Side-chain changes in a nanobody modelled against an Hpt domain

The starting design was a 124-residue nanobody (VHH), modelled with all three CDR loops against the helices of a gammaproteobacterial Hpt domain-containing protein. The structures and binding effects described here, however plausible, were computed and not measured.

Target sequence: MNNIDMRALDQLQELIGGDKETLHELIATFLEEGTDIVADMQTALPDSDVDLLRRSAHSLKSSAQDFGAVKLSSLCAALESRCRTEWPDEAAEQVSMVAESFESARDSLSSYLSNNSSE

Starting design: QVKLEESGGGLVQAGGSLRLSCAASERSDDREAMAWFRQAPGAEREFVAVITLFRGTTYYADSVKGRFTISRDNAKVTVYLQMNNLKREDTAVYFCAVSDRGILAILEGVEAYWGQGTQVTVSS

Here is the predicted structure of the unmutated complex.
Amino acid sequence: MNNIDMRALDQLQELIGGDKETLHELIATFLEEGTDIVADMQTALPDSDVDLLRRSAHSLKSSAQDFGAVKLSSLCAALESRCRTEWPDEAAEQVSMVAESFESARDSLSSYLSNNSSE
Amino acid sequence: QVKLEESGGGLVQAGGSLRLSCAASERSDDREAMAWFRQAPGAEREFVAVITLFRGTTYYADSVKGRFTISRDNAKVTVYLQMNNLKREDTAVYFCAVSDRGILAILEGVEAYWGQGTQVTVSS
Repeated sequence: MNNIDMRALDQLQELIGGDKETLHELIATFLEEGTDIVADMQTALPDSDVDLLRRSAHSLKSSAQDFGAVKLSSLCAALESRCRTEWPDEAAEQVSMVAESFESARDSLSSYLSNNSSE
Repeated sequence: QVKLEESGGGLVQAGGSLRLSCAASERSDDREAMAWFRQAPGAEREFVAVITLFRGTTYYADSVKGRFTISRDNAKVTVYLQMNNLKREDTAVYFCAVSDRGILAILEGVEAYWGQGTQVTVSS
């Protein structure tokens, strides 16, 4: 299953003037920020910190959409929506699904970076 | 509608420093990123720096890395651009931008709100 919509990466590259190095830096920035956001989600679980969980889901949803991580973005949107009313009953399971989808997106984007480096 | 007010521009000698400020008219938890762009006479507007409002993650154009620092206040309604070791090529009108979408939307100018700009002039 294709977990990254490569058309989004092509569109991003065009928008930034075709600069491959800039695209790679933005991907790396997304992966670093996303790693921290997933950690924040996990930190929110023991304290049922609904505001931290909602804000984390909102932020990762937006950046995942930009880099073509459609499944990750959809999972974050669902989590954000549930957090707007109250602490989700299955928050730990939803965070686990987000984390797994982020890891899958990270693997695909890291492969993209390796396959397109030095060229 | 959010309104952005830039300040801090002026005339400075090469090697000097300036600090720009951009204040948003209202706070919103849905704001994802704020950025600085600049436009020199006869040139297209170009990206300078961006900061995400939730995590504070920053990204810089190559031409300013190591010299410029973008930051935000605790209330996340004001963003600053500290410009050190200024060069003549940094002369431009500097614009603040904000987006409810992430870094990429602001880079593209889609769904971004723009300030009026503040002039920075670097002399020899």

Numbering is sequential along each chain, not an antibody scheme. Target residues are marked as such, and all others belong to the binder.

In CDR1, D29 and D30 formed salt bridges with target R54, and E32 with target R55. In CDR2, F54 lay against target L52, R55 and S56, while R55 paired with target D36 and D40. CDR3 reached target S62 and D66 and the hydrophobic target residues L12, L15 and F67. Each design was built on and compared with the best so far, termed the reference.

The D29N+F54K+G102S design was predicted to bind more weakly than the starting reference. It had no reliable pose, so new contacts could not be read. Removing the charge that paired with target R54, or putting lysine near target R55, may have hurt, but the changes could not be separated.

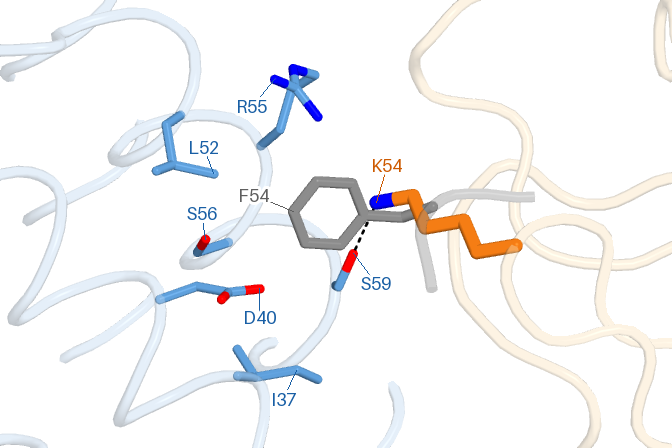
F54K near target L52, R55 and S56, with the old side chain in gray, the new in orange and target residues in blue. Only one of the repeated predictions is pictured each time, with dashes for its possible hydrogen bonds; the text counts only contacts that most of the models share.

F54H alone had an unfavorable computed effect on binding. Histidine gave up the packing against target L52, R55 and S56 and only grazed target S59, while G102 lost its backbone hydrogen bond with target S62. The smaller, more polar ring probably filled this site less well.

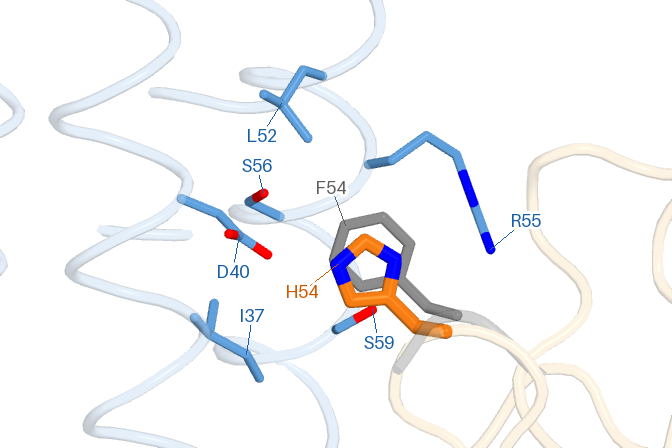
F54H with target I37, L52, R55, S56 and S59.

D29E was predicted to be affinity-neutral. Glutamate kept the salt bridge with target R54 and the backbone hydrogen bond with target R55, suggesting that this setting tolerated a longer acid. The reference was unchanged.

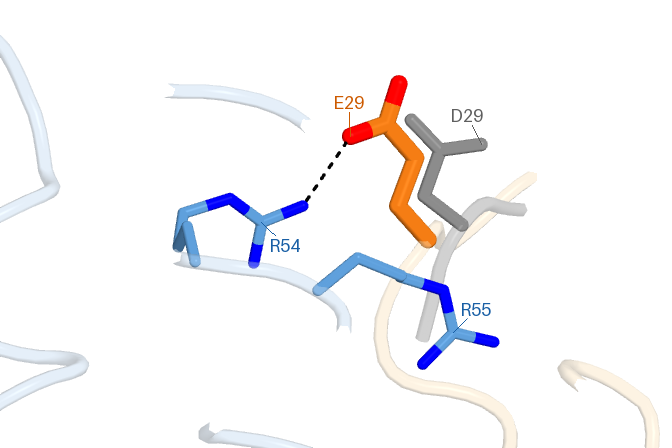
D29E with target R54 and R55.

In modelled binding, T57S+L104V improved on the reference and replaced it. T57 had only skimmed target T29 and E33, whereas S57 hydrogen-bonded to the latter. V104 still packed against target L12 and D66 but no longer reached target F67. A better-placed hydroxyl or a more compact hydrophobic side chain could each have helped.

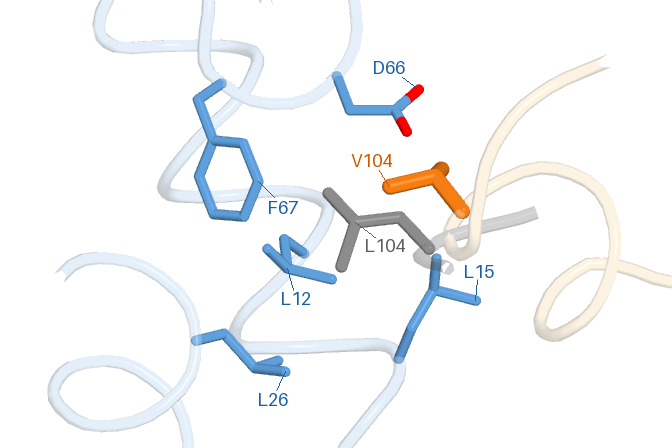
L104V with target L12, L15, D66 and F67.

The R101G+G102Y+I103L design was predicted to bind more tightly and became the reference. R101 had by then made only glancing contacts, and glycine made no steady ones. Y102 exchanged a backbone hydrogen bond with target S62 for packing along target S62, S63 and D66 and a hydrogen bond to target E33. L103, unlike the loosely engaged isoleucine, packed against target L26 and made a backbone hydrogen bond with target D66. V104 and L107 also gained contact with target L15, so the loop as a whole appeared better seated.

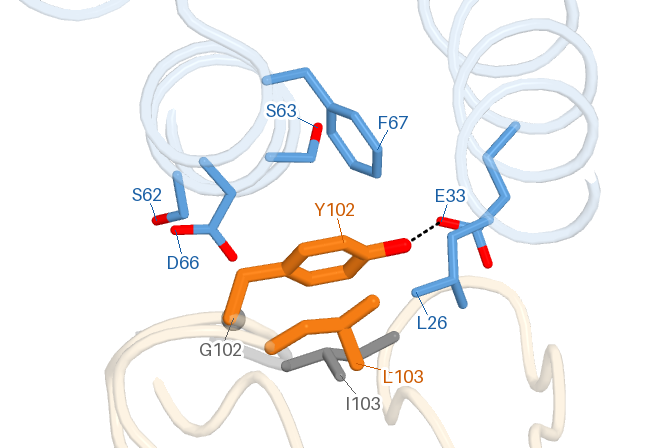
G102Y and I103L with target L26, E33, S62, S63 and D66.

The computed effect of E108P was strongly unfavorable. E108 had hydrogen-bonded to target Q11 and packed against target L15, which proline scarcely reached. V104 also lost its hold on target L15 and D66. Proline restricts the backbone and lacks an amide hydrogen, and it probably distorted the loop as well as removing a polar contact.

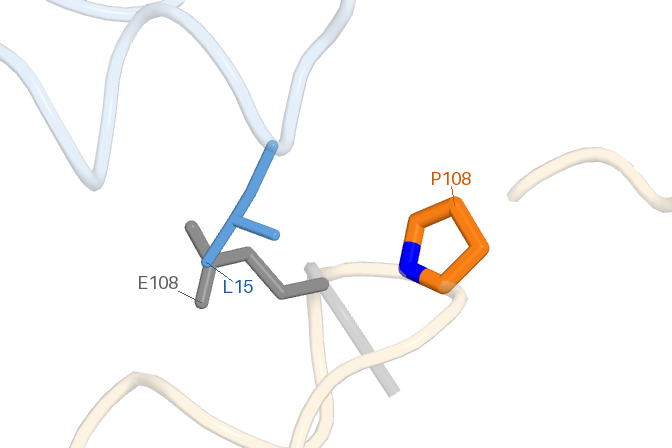
E108P near target L15, with the old binder laid onto the new pose.

L103M was neutral for predicted affinity and was not retained. Methionine kept the backbone hydrogen bond with target D66 but lost the packing against target L26, while S57 gained a backbone hydrogen bond with target E33. The contact with target L26 thus seemed dispensable here, or was compensated.

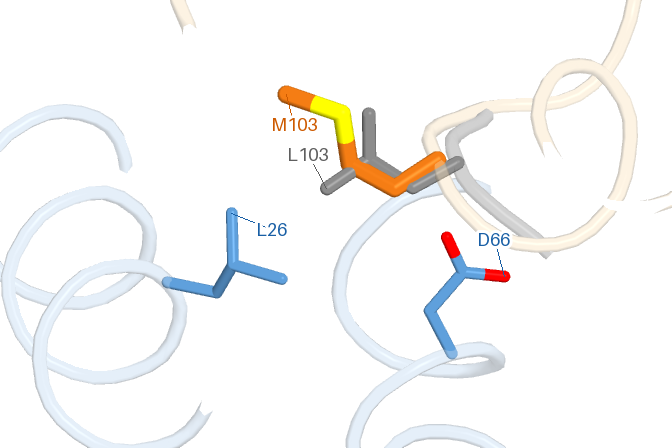
L103M with target L26 and D66.

D100E was a step forward in modelled binding and was carried into the reference. Aspartate had brushed target H58 and S62, whereas E100 made a backbone hydrogen bond with target H58. D29 gained packing against target R54, and F54 traded target S59 for target L52. Because the charge was unchanged, the benefit may have come from a small adjustment of the loops.

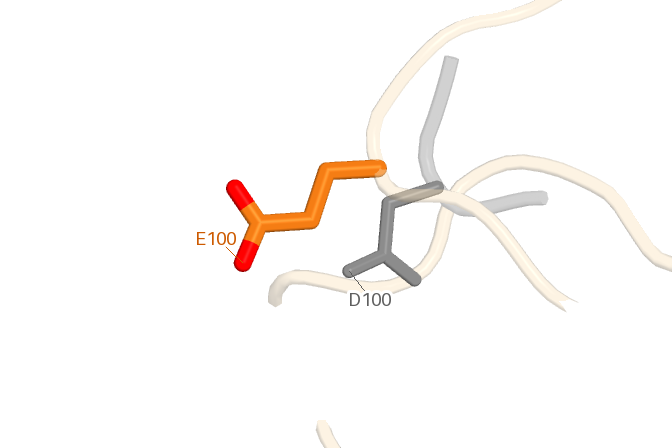
D100E, with no target residue close enough to be drawn.

The R55L+L103Y+V104T design was predicted to bind far more weakly than the reference. L55 packed against target E33 and I37 but could not keep the arginine's salt bridge with target D40. Y103 exchanged target L12 for target F67, and T104 replaced packing on target D66 with an extra hydrogen bond to it. Losing a positive charge beside an acidic surface was a plausible cause, though it was not isolated.

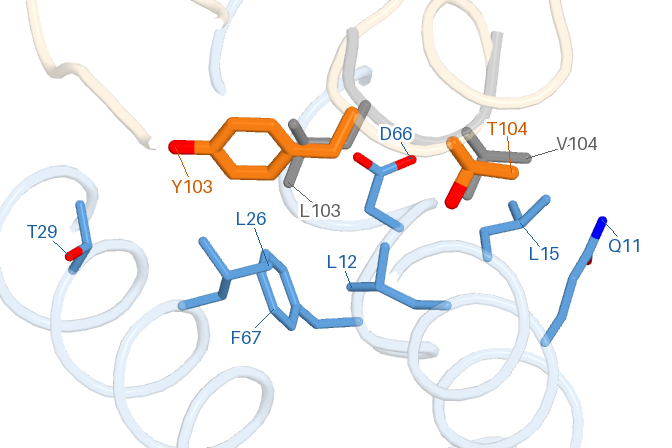
L103Y and V104T with target L12, L15, L26, D66 and F67.

D29E+G101R+L103I had a strongly unfavorable computed effect. E29 kept the salt bridge with target R54 but not the packing against it, and R101 merely skirted target S62, Q65 and D66. I103 retained the backbone hydrogen bond with target D66 while losing target L12 and L26. As D29E had earlier been neutral, suspicion fell on the CDR3 reversions, which may have suited the loop poorly once it contained Y102.

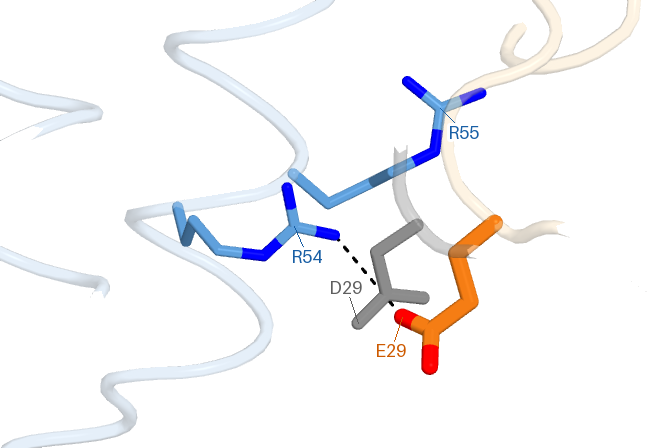
D29E with target R54 and R55.

D30E+G101H was predicted to reduce affinity sharply. E30 kept a backbone hydrogen bond with target H58 and packed against it, but lost the salt bridge with target R84. H101 packed against and hydrogen-bonded to target D66, where glycine had only grazed target S62. These additions evidently did not offset the cost, which may have come from the lost ion pair or from crowding at position 101.

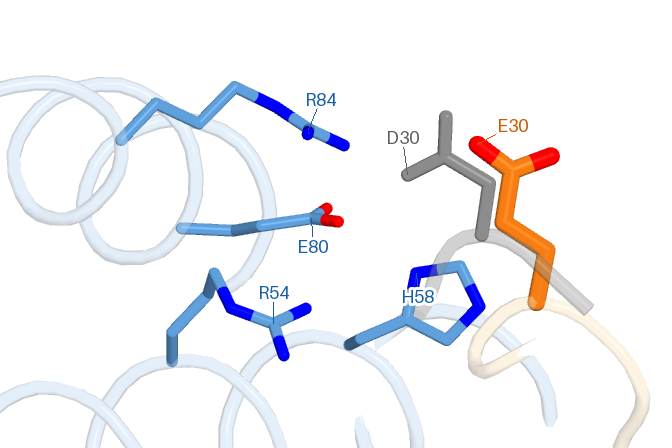
D30E with target R54, H58, E80 and R84.

In modelled binding, S28N+T52N+A112L was an advance and became the reference. Positions 28 and 112 had no steady target contact before or after, and N52 only brushed target S59 where T52 had made no lasting contact. F54 traded target L52 for target S59, and R55 gained packing against target E33. The contacts did not clearly explain the gain.

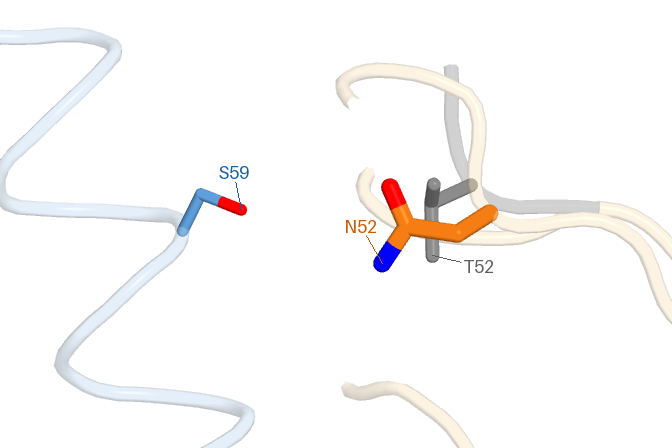
T52N with target S59.

The N52T+L103F+E108R design was predicted to bind more weakly than the reference. T52 gained a hydrogen bond to target E33, while F103 kept target L26 but exchanged target L12 for target T29. R108 still packed against target L15 but lost the hydrogen bond to target Q11. The D29 salt bridge with target R54 and the E100 bond with target H58 also disappeared, suggesting a cost spread across the interface.

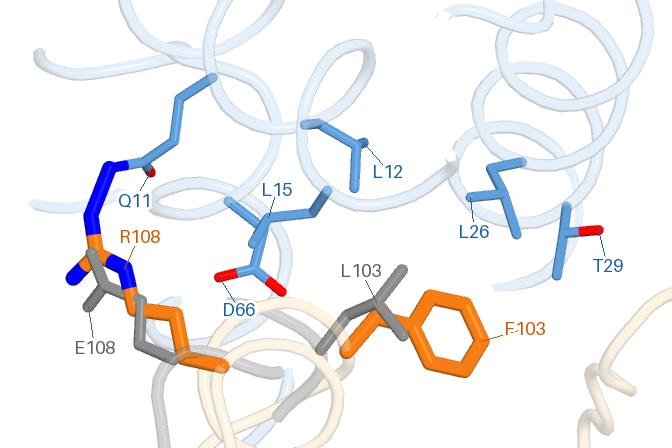
L103F and E108R with target Q11, L12, L15, L26 and T29.

The computed effect of Y59D+V104P was strongly unfavorable, and the pose shifted. Y59 had packed against target I16, whereas D59 lay against target L26 and T29, hydrogen-bonding to the latter. P104 barely reached target L15 and lost both the packing and the backbone hydrogen bond with target D66. Proline cannot donate such a bond, and aspartate is a poor partner for hydrophobic surface, so either could have displaced the binder.

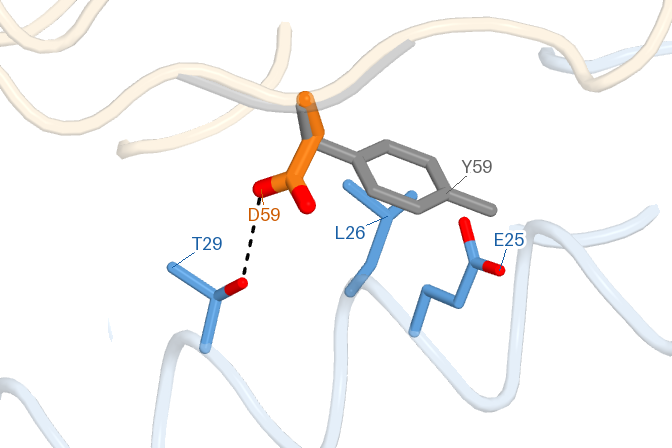
Y59D near target E25, L26 and T29, with the old binder laid onto the new pose.

Y59F+L103Y+V104Y was predicted to lower affinity greatly. F59 moved from target I16 to target L26 and T29. Y103 left target L12 and L26 and hydrogen-bonded to target E33, while Y104 exchanged target L15 for target L26 and F67. Both backbone hydrogen bonds with target D66 survived, but E108 lost target Q11. The adjacent tyrosines may have been too bulky to preserve the loop's fit.

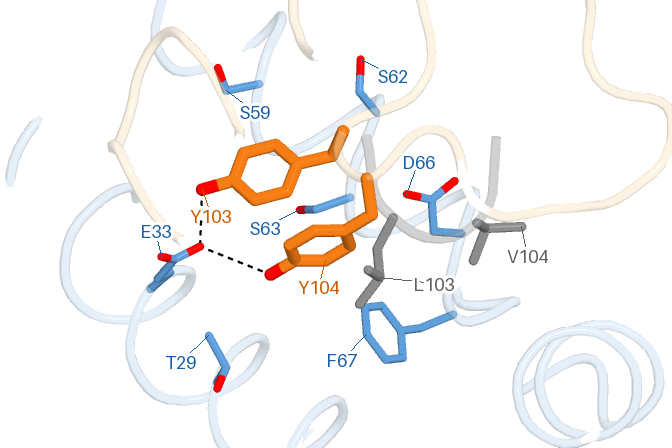
V104Y and L103Y near target E33, S62, D66 and F67, with the old binder laid onto the new pose.

N52T+L103Y was a step backward in modelled binding. T52 again hydrogen-bonded to target E33, Y103 exchanged target L12 for target F67, and E100 lost its bond with target H58. Every aromatic tried at position 103 lacked contact with target L12, consistent with a preference for aliphatic chains, although none was tested alone.

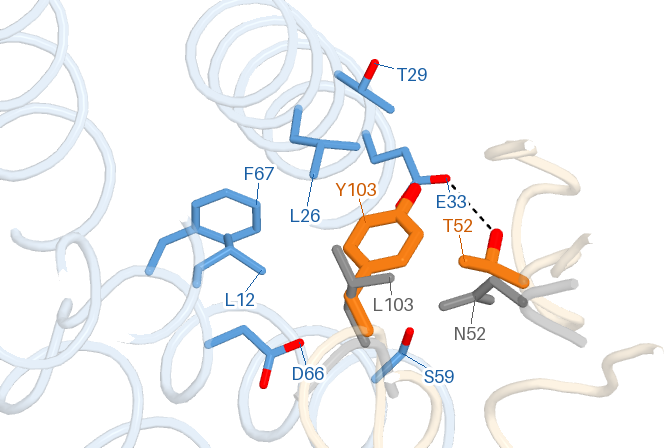
L103Y and N52T with target L12, L26, E33, S59 and F67.

The N28D design was predicted to bind about as well as the reference and was not retained. Neither residue made steady contact with the target, which probably explained why the added charge mattered little.

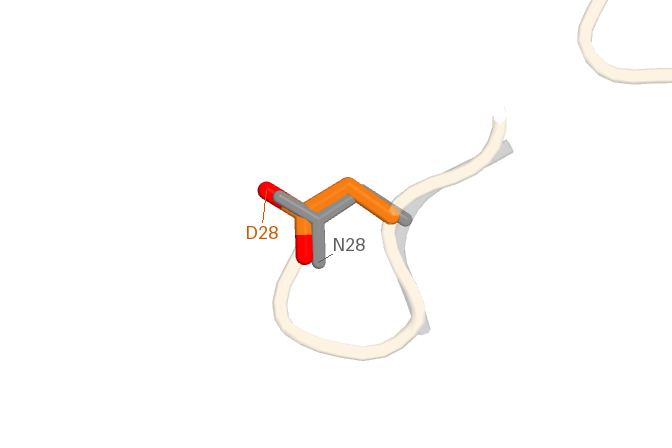
N28D, with no target residue close enough to be drawn.

The best design overall carried S28N+T52N+T57S+D100E+R101G+G102Y+I103L+L104V+A112L. It had a confidently modelled interface and was predicted to bind far better than the starting design.

Final sequence: QVKLEESGGGLVQAGGSLRLSCAASERNDDREAMAWFRQAPGAEREFVAVINLFRGSTYYADSVKGRFTISRDNAKVTVYLQMNNLKREDTAVYFCAVSEGYLVAILEGVELYWGQGTQVTVSS

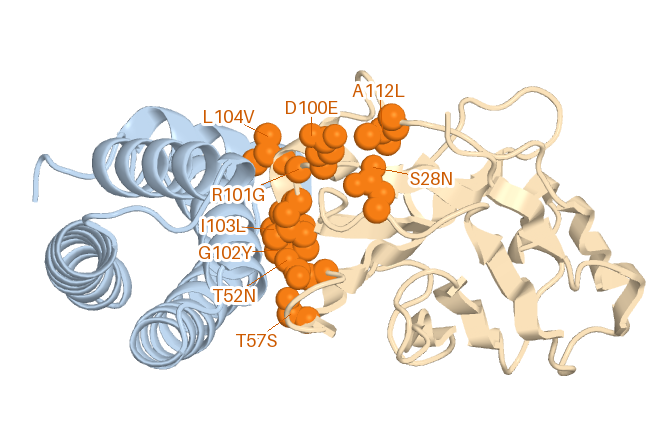
The final complex, with the target in pale blue, the binder in pale orange and side chains that differ from the start as orange spheres.

Overall, the predictions favored a binder that matched the target's charged patches and covered its hydrophobic one. Aspartates at 29 and 30 faced target R54 and R84, with glutamate tolerated at 29, while R55 faced target D36 and D40. Between these patches, phenylalanine at 54 was preferred to histidine, E32 lay along target H58, S59 and S62, and S57 offered a hydroxyl to target E33. Glutamate was preferred to aspartate at 100, beside target H58.

The hydrophobic patch of target L12, L15, I16 and L26 was best served by Y59 and the aliphatic L103, V104 and L107, with methionine also tolerated at 103. Backbone hydrogen bonds tied positions 103 and 104 to target D66, and E108 reached target Q11. G101 and Y102 accompanied this arrangement, although their separate contributions were unknown. The predictions argued most directly against proline at 108 and histidine at 54. On the less certain evidence of combined changes, they also disfavored proline at 104, aromatics at 103 or 104, large side chains in place of G101, and loss of the salt bridges at 30 and 55.